Design review of a minibinder against an Agrococcus DUF1540 domain-containing protein

Target sequence: MTIEQLPTVTSCSATDCGYNHDGCHAPAITVGGDGAGCATFLPLGIDGGLPKVISHVGACQRTECVHNQSALCLAGEVRIAGGQGTAHCETYEAA

Starting binder, 82 residues: SFYKIIYKKLEEALEMLKKEGKEDSEYYKEAEKIGALSKKEPNERHKLINYAFPVIMHLYETGKPENIKKAKELEKLFFKLN

Computed backbone of the complex, before any changes:
């Protein structure tokens, strides 16, 4: 499996994340924790990301999600919602 | 541990990229910035991702056959952590 085969993060509304520059530019994100949170969230004051890269879902700890297989996401694409210091996967669907 | 093996290989790749004069790359800068943070919690997959993926992408971006081979090796190692 290659990085390019991972699902893309097509949108993220967590504009207070240091990876969000009109979308997620993290190298990849990890989904985990309560509410299918984005564990990769970068608090204000830290700026990061790769301007030419569209982020991917690199891992998902929500093994009960219908898209999860062996801690990887098999959805074609993923949307992230958030604000006020948090973010979560909107594509999450418990089996 | 398997994480320690991957971290060692990532550090070697960054050193090689530095010797090739690639430290001005956005990929190199991202990996260097995040790599130190990842070592604080070395057995966490999401910390490793934030270090590993910029290095792998950087190796691919150089287009050199030896770097592409290293990138493929690192991808293979990373996806074995599942």
């Amino acid at each position: 499996m290659t990085i390019e085969q991972l699902p893309t993060v097509t949108s993220c509304s967590a504009t207070d994340c240091g990876y969000n520059h009109d979308g997620c530019h993290a190298p990849a994100i990890t989904v985990g924790g309560d509410g299918a949170g984005c564990a990769t969230f970068l608090p204000l004051g830290i700026d990061g990301g790769l301007p030419k890269v569209i982020s991917h879902v690199g891992a998902c700890q929500r093994t009960e999600c219908v898209h999860n297989q062996s801690a990887l996401c098999l959805a074609g694409e993923v949307r992230i919602a958030g604000g006020q210091g948090t973010a979560h996967c909107e594509t999450y669907e418990a089996a | 541990s398997f994480y320690k093996i991957i971290y060692k290989k990532l550090e070697e790749a960054l050193e090689m990229l530095k010797k090739e004069g690639k430290e001005d790359s956005e990929y190199y800068k991202e990996a260097e910035k995040i790599g130190a943070l990842s070592k604080k919690e070395p057995n966490e997959r999401h910390k490793l991702i934030n270090y590993a993926f910029p290095v792998i992408m950087h190796l691919y971006e150089t287009g050199k056959p030896e770097n592409i081979k290293k990138a493929k090796e690192l991808e293979k190692l990373f996806f074995k952590l599942n």

The site on this Agrococcus DUF1540 domain-containing protein was made almost entirely of loops. In the starting model, the binder's second helix lay along the target's stretch from Asp47 to Val53. Its third helix crossed the target's Pro27, Ala28 and Thr30 and reached Gly58 and Ala59, while its fourth helix met the target's N-terminal Met1, Thr2, Ile3 and Leu6.

However plausible, all structures and binding effects described here were computed, and none was measured. Each design added one mutation to the template, meaning the best binder up to that point, and was compared with it.

Design 1. After the mutation of proline 54 to alanine, the predicted affinity for the target was much higher. Both residues sat against the target's Pro27 from the binder's third helix, so the direct contact was the same. The surroundings changed: the binder's Ile34 now also met Pro27, its Glu30 reached the target's Gly48, and its His46 formed a hydrogen bond to the backbone of the target's Ala39. Proline lacks the amide hydrogen that a helix uses for its backbone hydrogen bonds, whereas alanine fits a helix very well. A more regular third helix probably let the whole binding face settle onto the target. This design became the template.

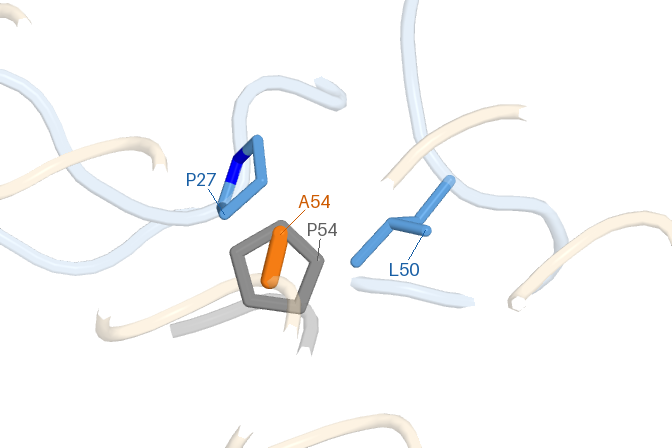
Proline 54 to alanine beside the target's Pro27 and Leu50, with the old side chain in gray, the new one in orange and the target's residues in blue. Throughout, dashed lines are the polar contacts of just the one model drawn; a bond that most other predictions lack is treated as absent in the text.

Design 2. Carrying glutamate 75 to leucine, the binder was predicted to be weaker than the template. From the fourth helix, Glu75 had rested against the target's Thr2 and Ile3 and accepted a hydrogen bond from the Ile3 backbone. Leucine still touched both residues but could not make that bond. The binder's Tyr60 gained contact with Ile3, but its Phe53 and Ile56 lost theirs, and Phe53 also left the target's Gly58. The carboxylate may have been holding the target's N-terminus in place for these neighbours. Glu75 was retained.

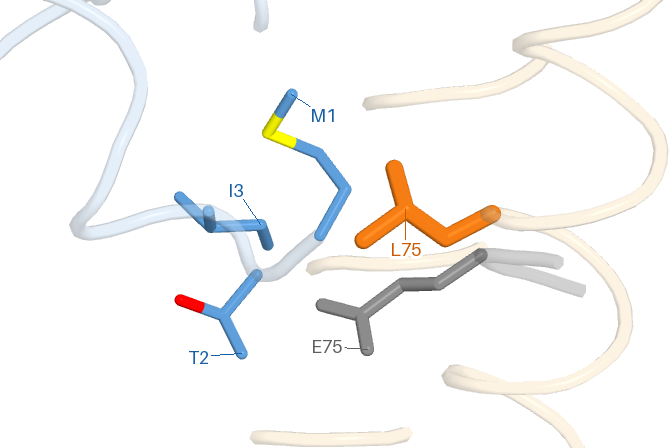
Glutamate 75 to leucine, shown with the target's Met1, Thr2 and Ile3.

Design 3. With aspartate 24 to lysine, predicted binding came out about equal to that of the template. The position lay in a binder loop just ahead of the second helix, and neither side chain had a lasting contact with the target. Reversing the charge presumably mattered little because it had no partner across the interface. The template stayed as it was.

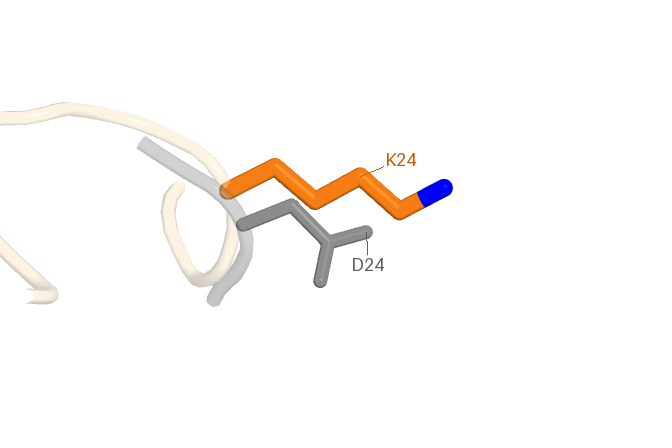
Aspartate 24 to lysine, with no target residue near enough to be drawn.

Design 4. Mutating glutamate 75 to methionine made the binder, in the prediction, a looser one than the template. Like leucine, methionine kept the contacts with the target's Thr2 and Ile3 and gave up the backbone hydrogen bond. The binder's Ile56 again came away from Ile3, while its Phe53 left the target's Gly58 and its Met57 left the target's Pro27. A branched and a flexible hydrophobic residue had now fallen short in the same way, which suggested that the hydrogen bond was what glutamate added here. The mutation was dropped.

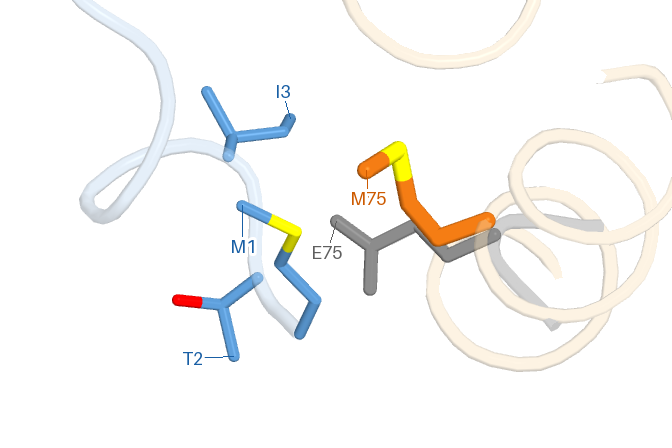
Glutamate 75 to methionine, shown with the target's Met1, Thr2 and Ile3.

Design 5. Following the mutation of isoleucine 56 to glutamate, the binder was expected to bind the target far more weakly. Ile56, on the third helix, had pressed against the target's Ile3. Glutamate only grazed that residue, and the binder's Phe79 lost contact with it too. A carboxylate is costly to remove from water and gains little beside a hydrocarbon side chain, so it probably disrupted the nonpolar cluster around Ile3. Glutamate had suited position 75, where it could reach that same target residue's backbone, but it found no such partner here. Ile56 was retained.

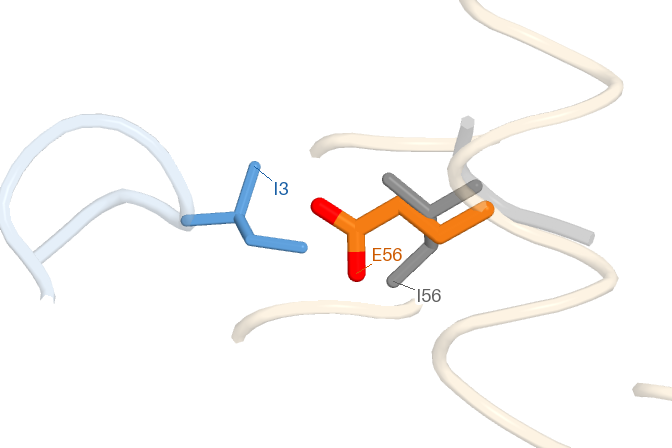
Isoleucine 56 to glutamate next to the target's Ile3.

Design 6. The phenylalanine 78 to asparagine variant was built from the template and was predicted to be neither stronger nor weaker toward the target. In the template, Phe78 on the fourth helix lay against the target's Gly58. The smaller, polar asparagine made no consistent contact with the target, and the binder's Ile56 lost its contact with the target's Ile3. That these losses carried no clear penalty suggested that the aromatic ring was dispensable, and that a contact could disappear from a model without deciding the outcome. The mutation was not carried forward.

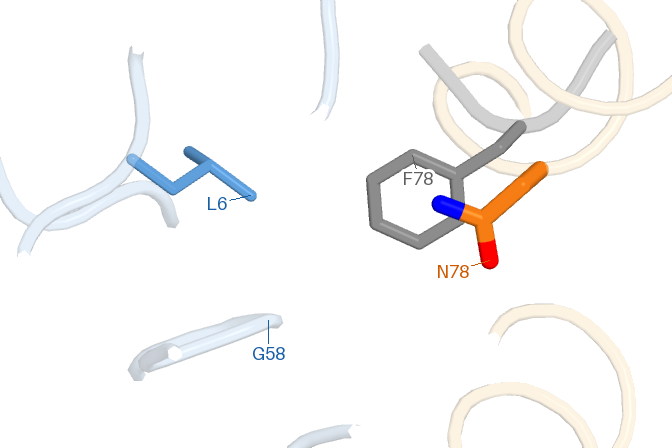
Phenylalanine 78 to asparagine, shown with the target's Leu6 and Gly58.

Design 7. After the mutation of isoleucine 34 to methionine, the computed affinity was much lower. Ile34, on the second helix, had been one of the binder residues surrounding the target's Pro27. Methionine gave up that contact and only brushed the target's Tyr19. Both side chains are hydrophobic, so shape was the likely cause: the compact, branched isoleucine met the proline ring, while the longer and more flexible methionine did not settle against it. The template kept Ile34.

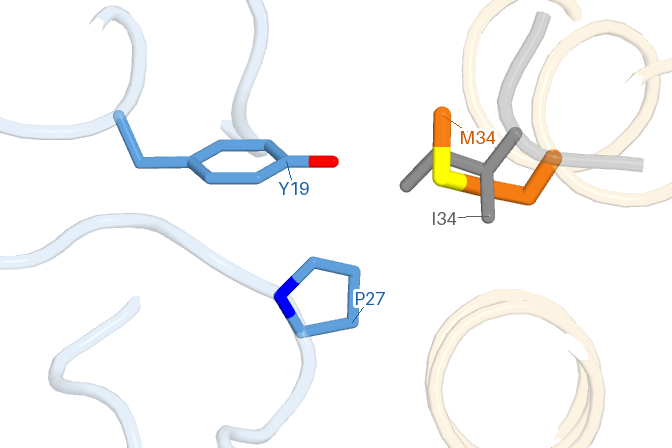
Isoleucine 34 to methionine, shown with the target's Tyr19 and Pro27.

Design 8. Carrying isoleucine 49 to methionine, the binder was predicted to be far weaker than the template. Ile49 lay on the third helix against the target's Gly58. Methionine kept that contact and added the target's Ala28, while the binder's Phe53, one helical turn away, lost contact with Gly58. This exchange alone did not account for so large a drop. Glycine and alanine present a surface close to the backbone, and the longer side chain may have crowded it. The mutation was dropped.

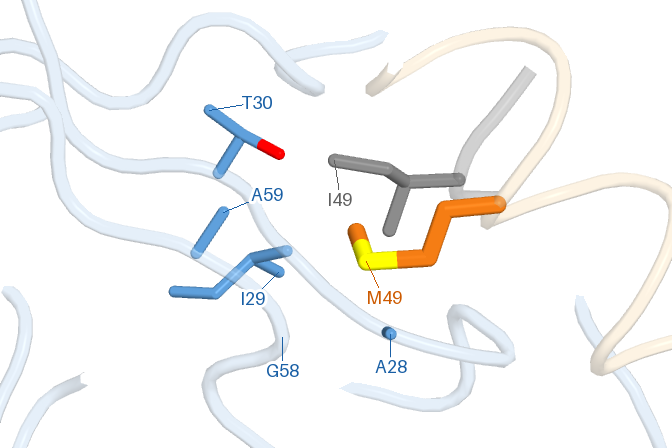
Isoleucine 49 to methionine among the target's Ala28, Ile29, Thr30, Gly58 and Ala59.

Design 9. With phenylalanine 78 to arginine, modelled binding came out much weaker than for the template. Arginine replaced the ring's contact with the target's Gly58 by a hydrogen bond to that residue's backbone. Meanwhile the binder's third helix let go in several places: Ile49 left Gly58, Phe53 left the target's Pro27, and Asn50 lost its hydrogen bond to the backbone of the target's Ala28. Since asparagine had been tolerated at position 78, removing the ring was unlikely to be the cause. More probably, the long, charged side chain intruded and shifted the central helix. Phe78 stayed.

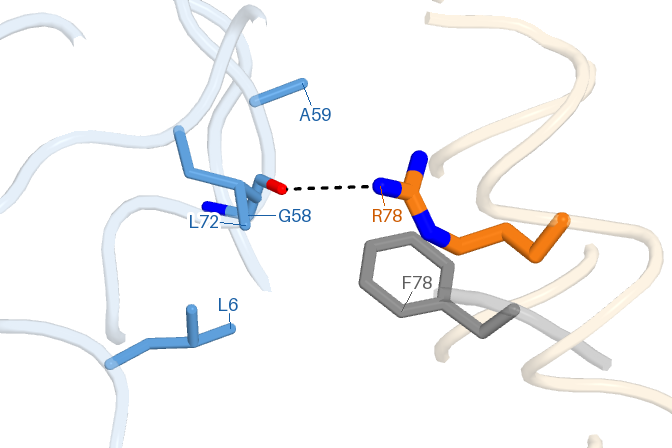
Phenylalanine 78 to arginine, shown with the target's Leu6, Gly58, Ala59 and Leu72.

Design 10. Mutating alanine 54 to tyrosine made the binder, by prediction, a much looser one than the template. Tyrosine still touched the target's Pro27 and extended to its Leu50. However, the binder's Tyr27 and Met57 both lost the target's Val53, and the binder's Glu30 no longer rested against the target's Gly49. The large ring seemed to act as a wedge, pushing the target loop that carries these residues away from the binder. Ala54 was retained.

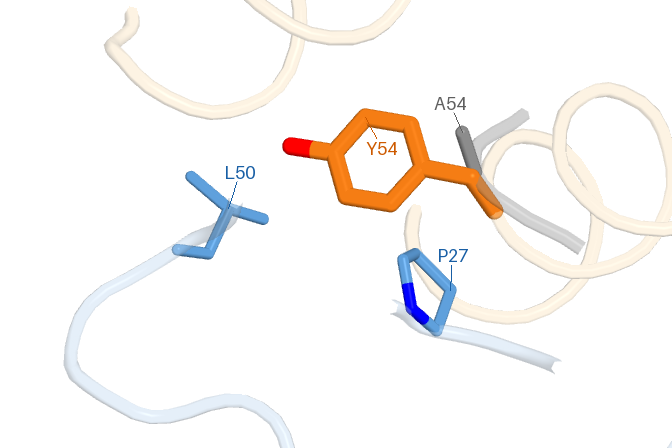
Alanine 54 to tyrosine beside the target's Pro27 and Leu50.

Design 11. Following the mutation of glutamate 61 to aspartate, the binder was predicted to bind the target more strongly. Neither residue, late in the third helix, was in sustained contact with the target, and the mutation kept the charge while shortening the side chain by one carbon. Elsewhere, the binder's Phe53 exchanged the target's Leu6 and Gly58 for His56, and the binder's Phe78 gained the target's Ile3 and Leu6. A small adjustment between the third and fourth helices was conceivable, but the contacts gave no clear explanation for the gain. This design became the template.

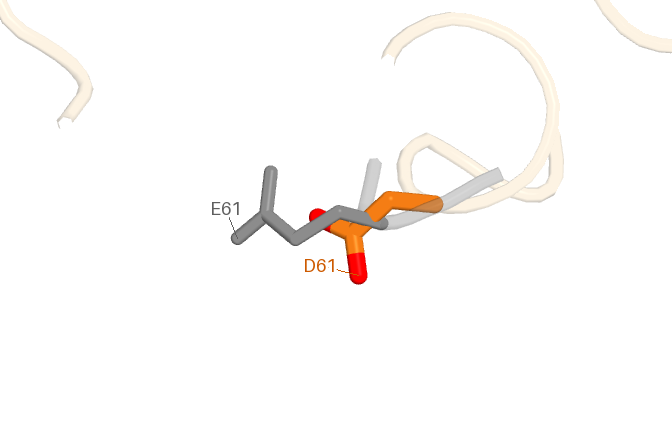
Glutamate 61 to aspartate, with no target residue within drawing range.

Design 12. The arginine 45 to leucine variant, built from the new template, was computed to be neither stronger nor weaker. Arg45, near the beginning of the third helix, had touched the target's Ala59 in the starting model but had no regular partner in this template. Leucine made only a glancing contact with the target's Gln61. The binder's Phe53 and Phe78 also reversed the contact changes seen in design 11, at no evident cost, which argued against crediting those contacts for that gain. The template kept Arg45.

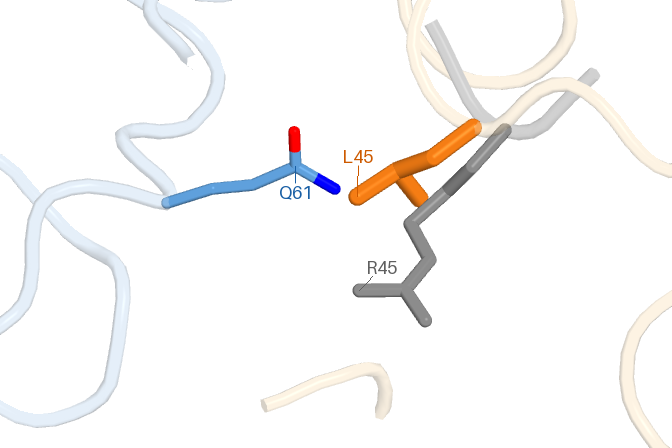
Arginine 45 to leucine near the target's Gln61.

Design 13. After the mutation of lysine 47 to histidine, the expected affinity was essentially the same. Although this third-helix position was next to the binder's His46, which did meet the target, neither lysine nor histidine engaged the target reliably. The binder's Ile49 picked up the target's Ala59, and the target's Leu6 passed from the binder's Phe78 to its Phe53. These shifts looked like minor variations on the same fit. The mutation was not kept.

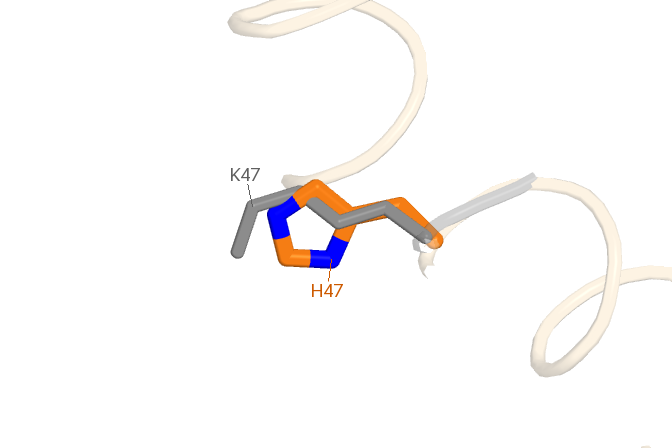
Lysine 47 to histidine, with no target residue close enough to appear.

Design 14. Carrying methionine 57 to phenylalanine, the binder was probably no different from the template in predicted strength. From the third helix, Met57 had bridged the target's Pro27 and Val53, and phenylalanine kept both while also reaching the target's Ile3. The binder's Phe53 traded the target's His56 for Leu6, while its Phe79 lost Leu6 and its Asn82 lost the target's Ala71. The position evidently had room for a ring, though the gains and losses may simply have cancelled. Met57 stayed.

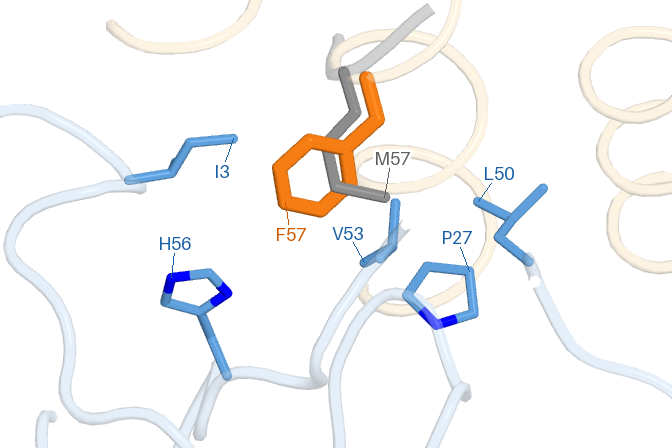
Methionine 57 to phenylalanine among the target's Ile3, Pro27, Leu50, Val53 and His56.

Design 15. With tyrosine 3 to methionine, computed binding came out about level with the template. This position belonged to the binder's first helix, which took no part in the interface, and neither residue held a contact with the target. Exchanging one sizeable, largely nonpolar side chain for another apparently left the binding face undisturbed. The template was unchanged.

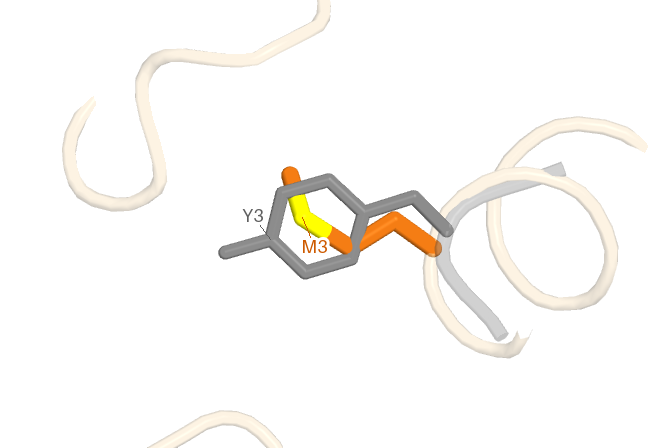
Tyrosine 3 to methionine, with no target residue nearby to draw.

Design 16. Mutating alanine 54 to valine left the binder, as modelled, neither tighter nor looser than the template. Valine rested on the target's Pro27 as alanine had, and the only contact lost was between the binder's Tyr27 and the target's Val53. There seemed to be space for a small branched residue, though not for tyrosine. Because valine is close to proline in size, the result also supported the idea that the starting Pro54 had been limited by its backbone more than its bulk. Ala54 was retained.

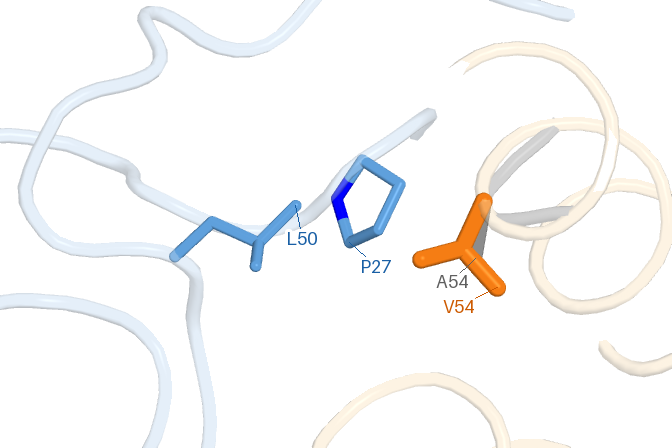
Alanine 54 to valine beside the target's Pro27 and Leu50.

The best binder overall was design 11, which combined proline 54 to alanine with glutamate 61 to aspartate. It was predicted to bind far better than the starting binder, and its interface was modelled with confidence.

Final binder: SFYKIIYKKLEEALEMLKKEGKEDSEYYKEAEKIGALSKKEPNERHKLINYAFAVIMHLYDTGKPENIKKAKELEKLFFKLN

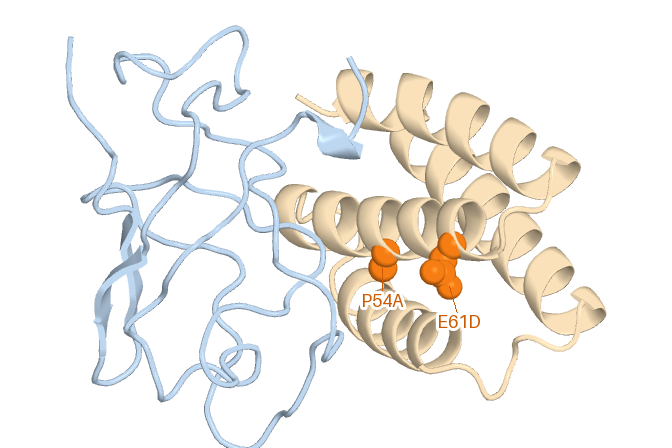
The whole final complex, with the target in pale blue, the binder in pale orange and the side chains that differ from the start as orange spheres.

The predictions favored a close nonpolar fit around the target's Pro27 and Ile3. At Pro27, that meant isoleucine at binder position 34, alanine or valine at 54, and methionine or phenylalanine at 57. At Ile3, it meant a hydrophobic Ile56 together with Glu75 as a hydrogen-bond acceptor for the backbone. Ile49 suited the target's Gly58, and aspartate was preferred to glutamate at binder position 61 for reasons that remained unclear.

Other binder residues carried the final interface but were never mutated, so their requirements were untested. Phe53 spanned the target's Ile3, Pro27, Ala28 and His56, Tyr27 covered its Leu50 and Val53, and Phe79 lay against its N-terminus. Glu30, Lys33, His46 and Asn50 made hydrogen bonds to the target's backbone at Gly49, Asp47, Ala39 and Ala28, respectively.

The predictions disfavored proline or tyrosine at binder position 54, methionine at 34 or 49, glutamate at 56, hydrophobic replacements at 75 and arginine at 78. They were indifferent to the mutations tried at 3, 24, 45 and 47, and to asparagine at 78. Overall, they favored side chains sized to the existing fit over longer ones that reached a new partner while displacing their neighbours.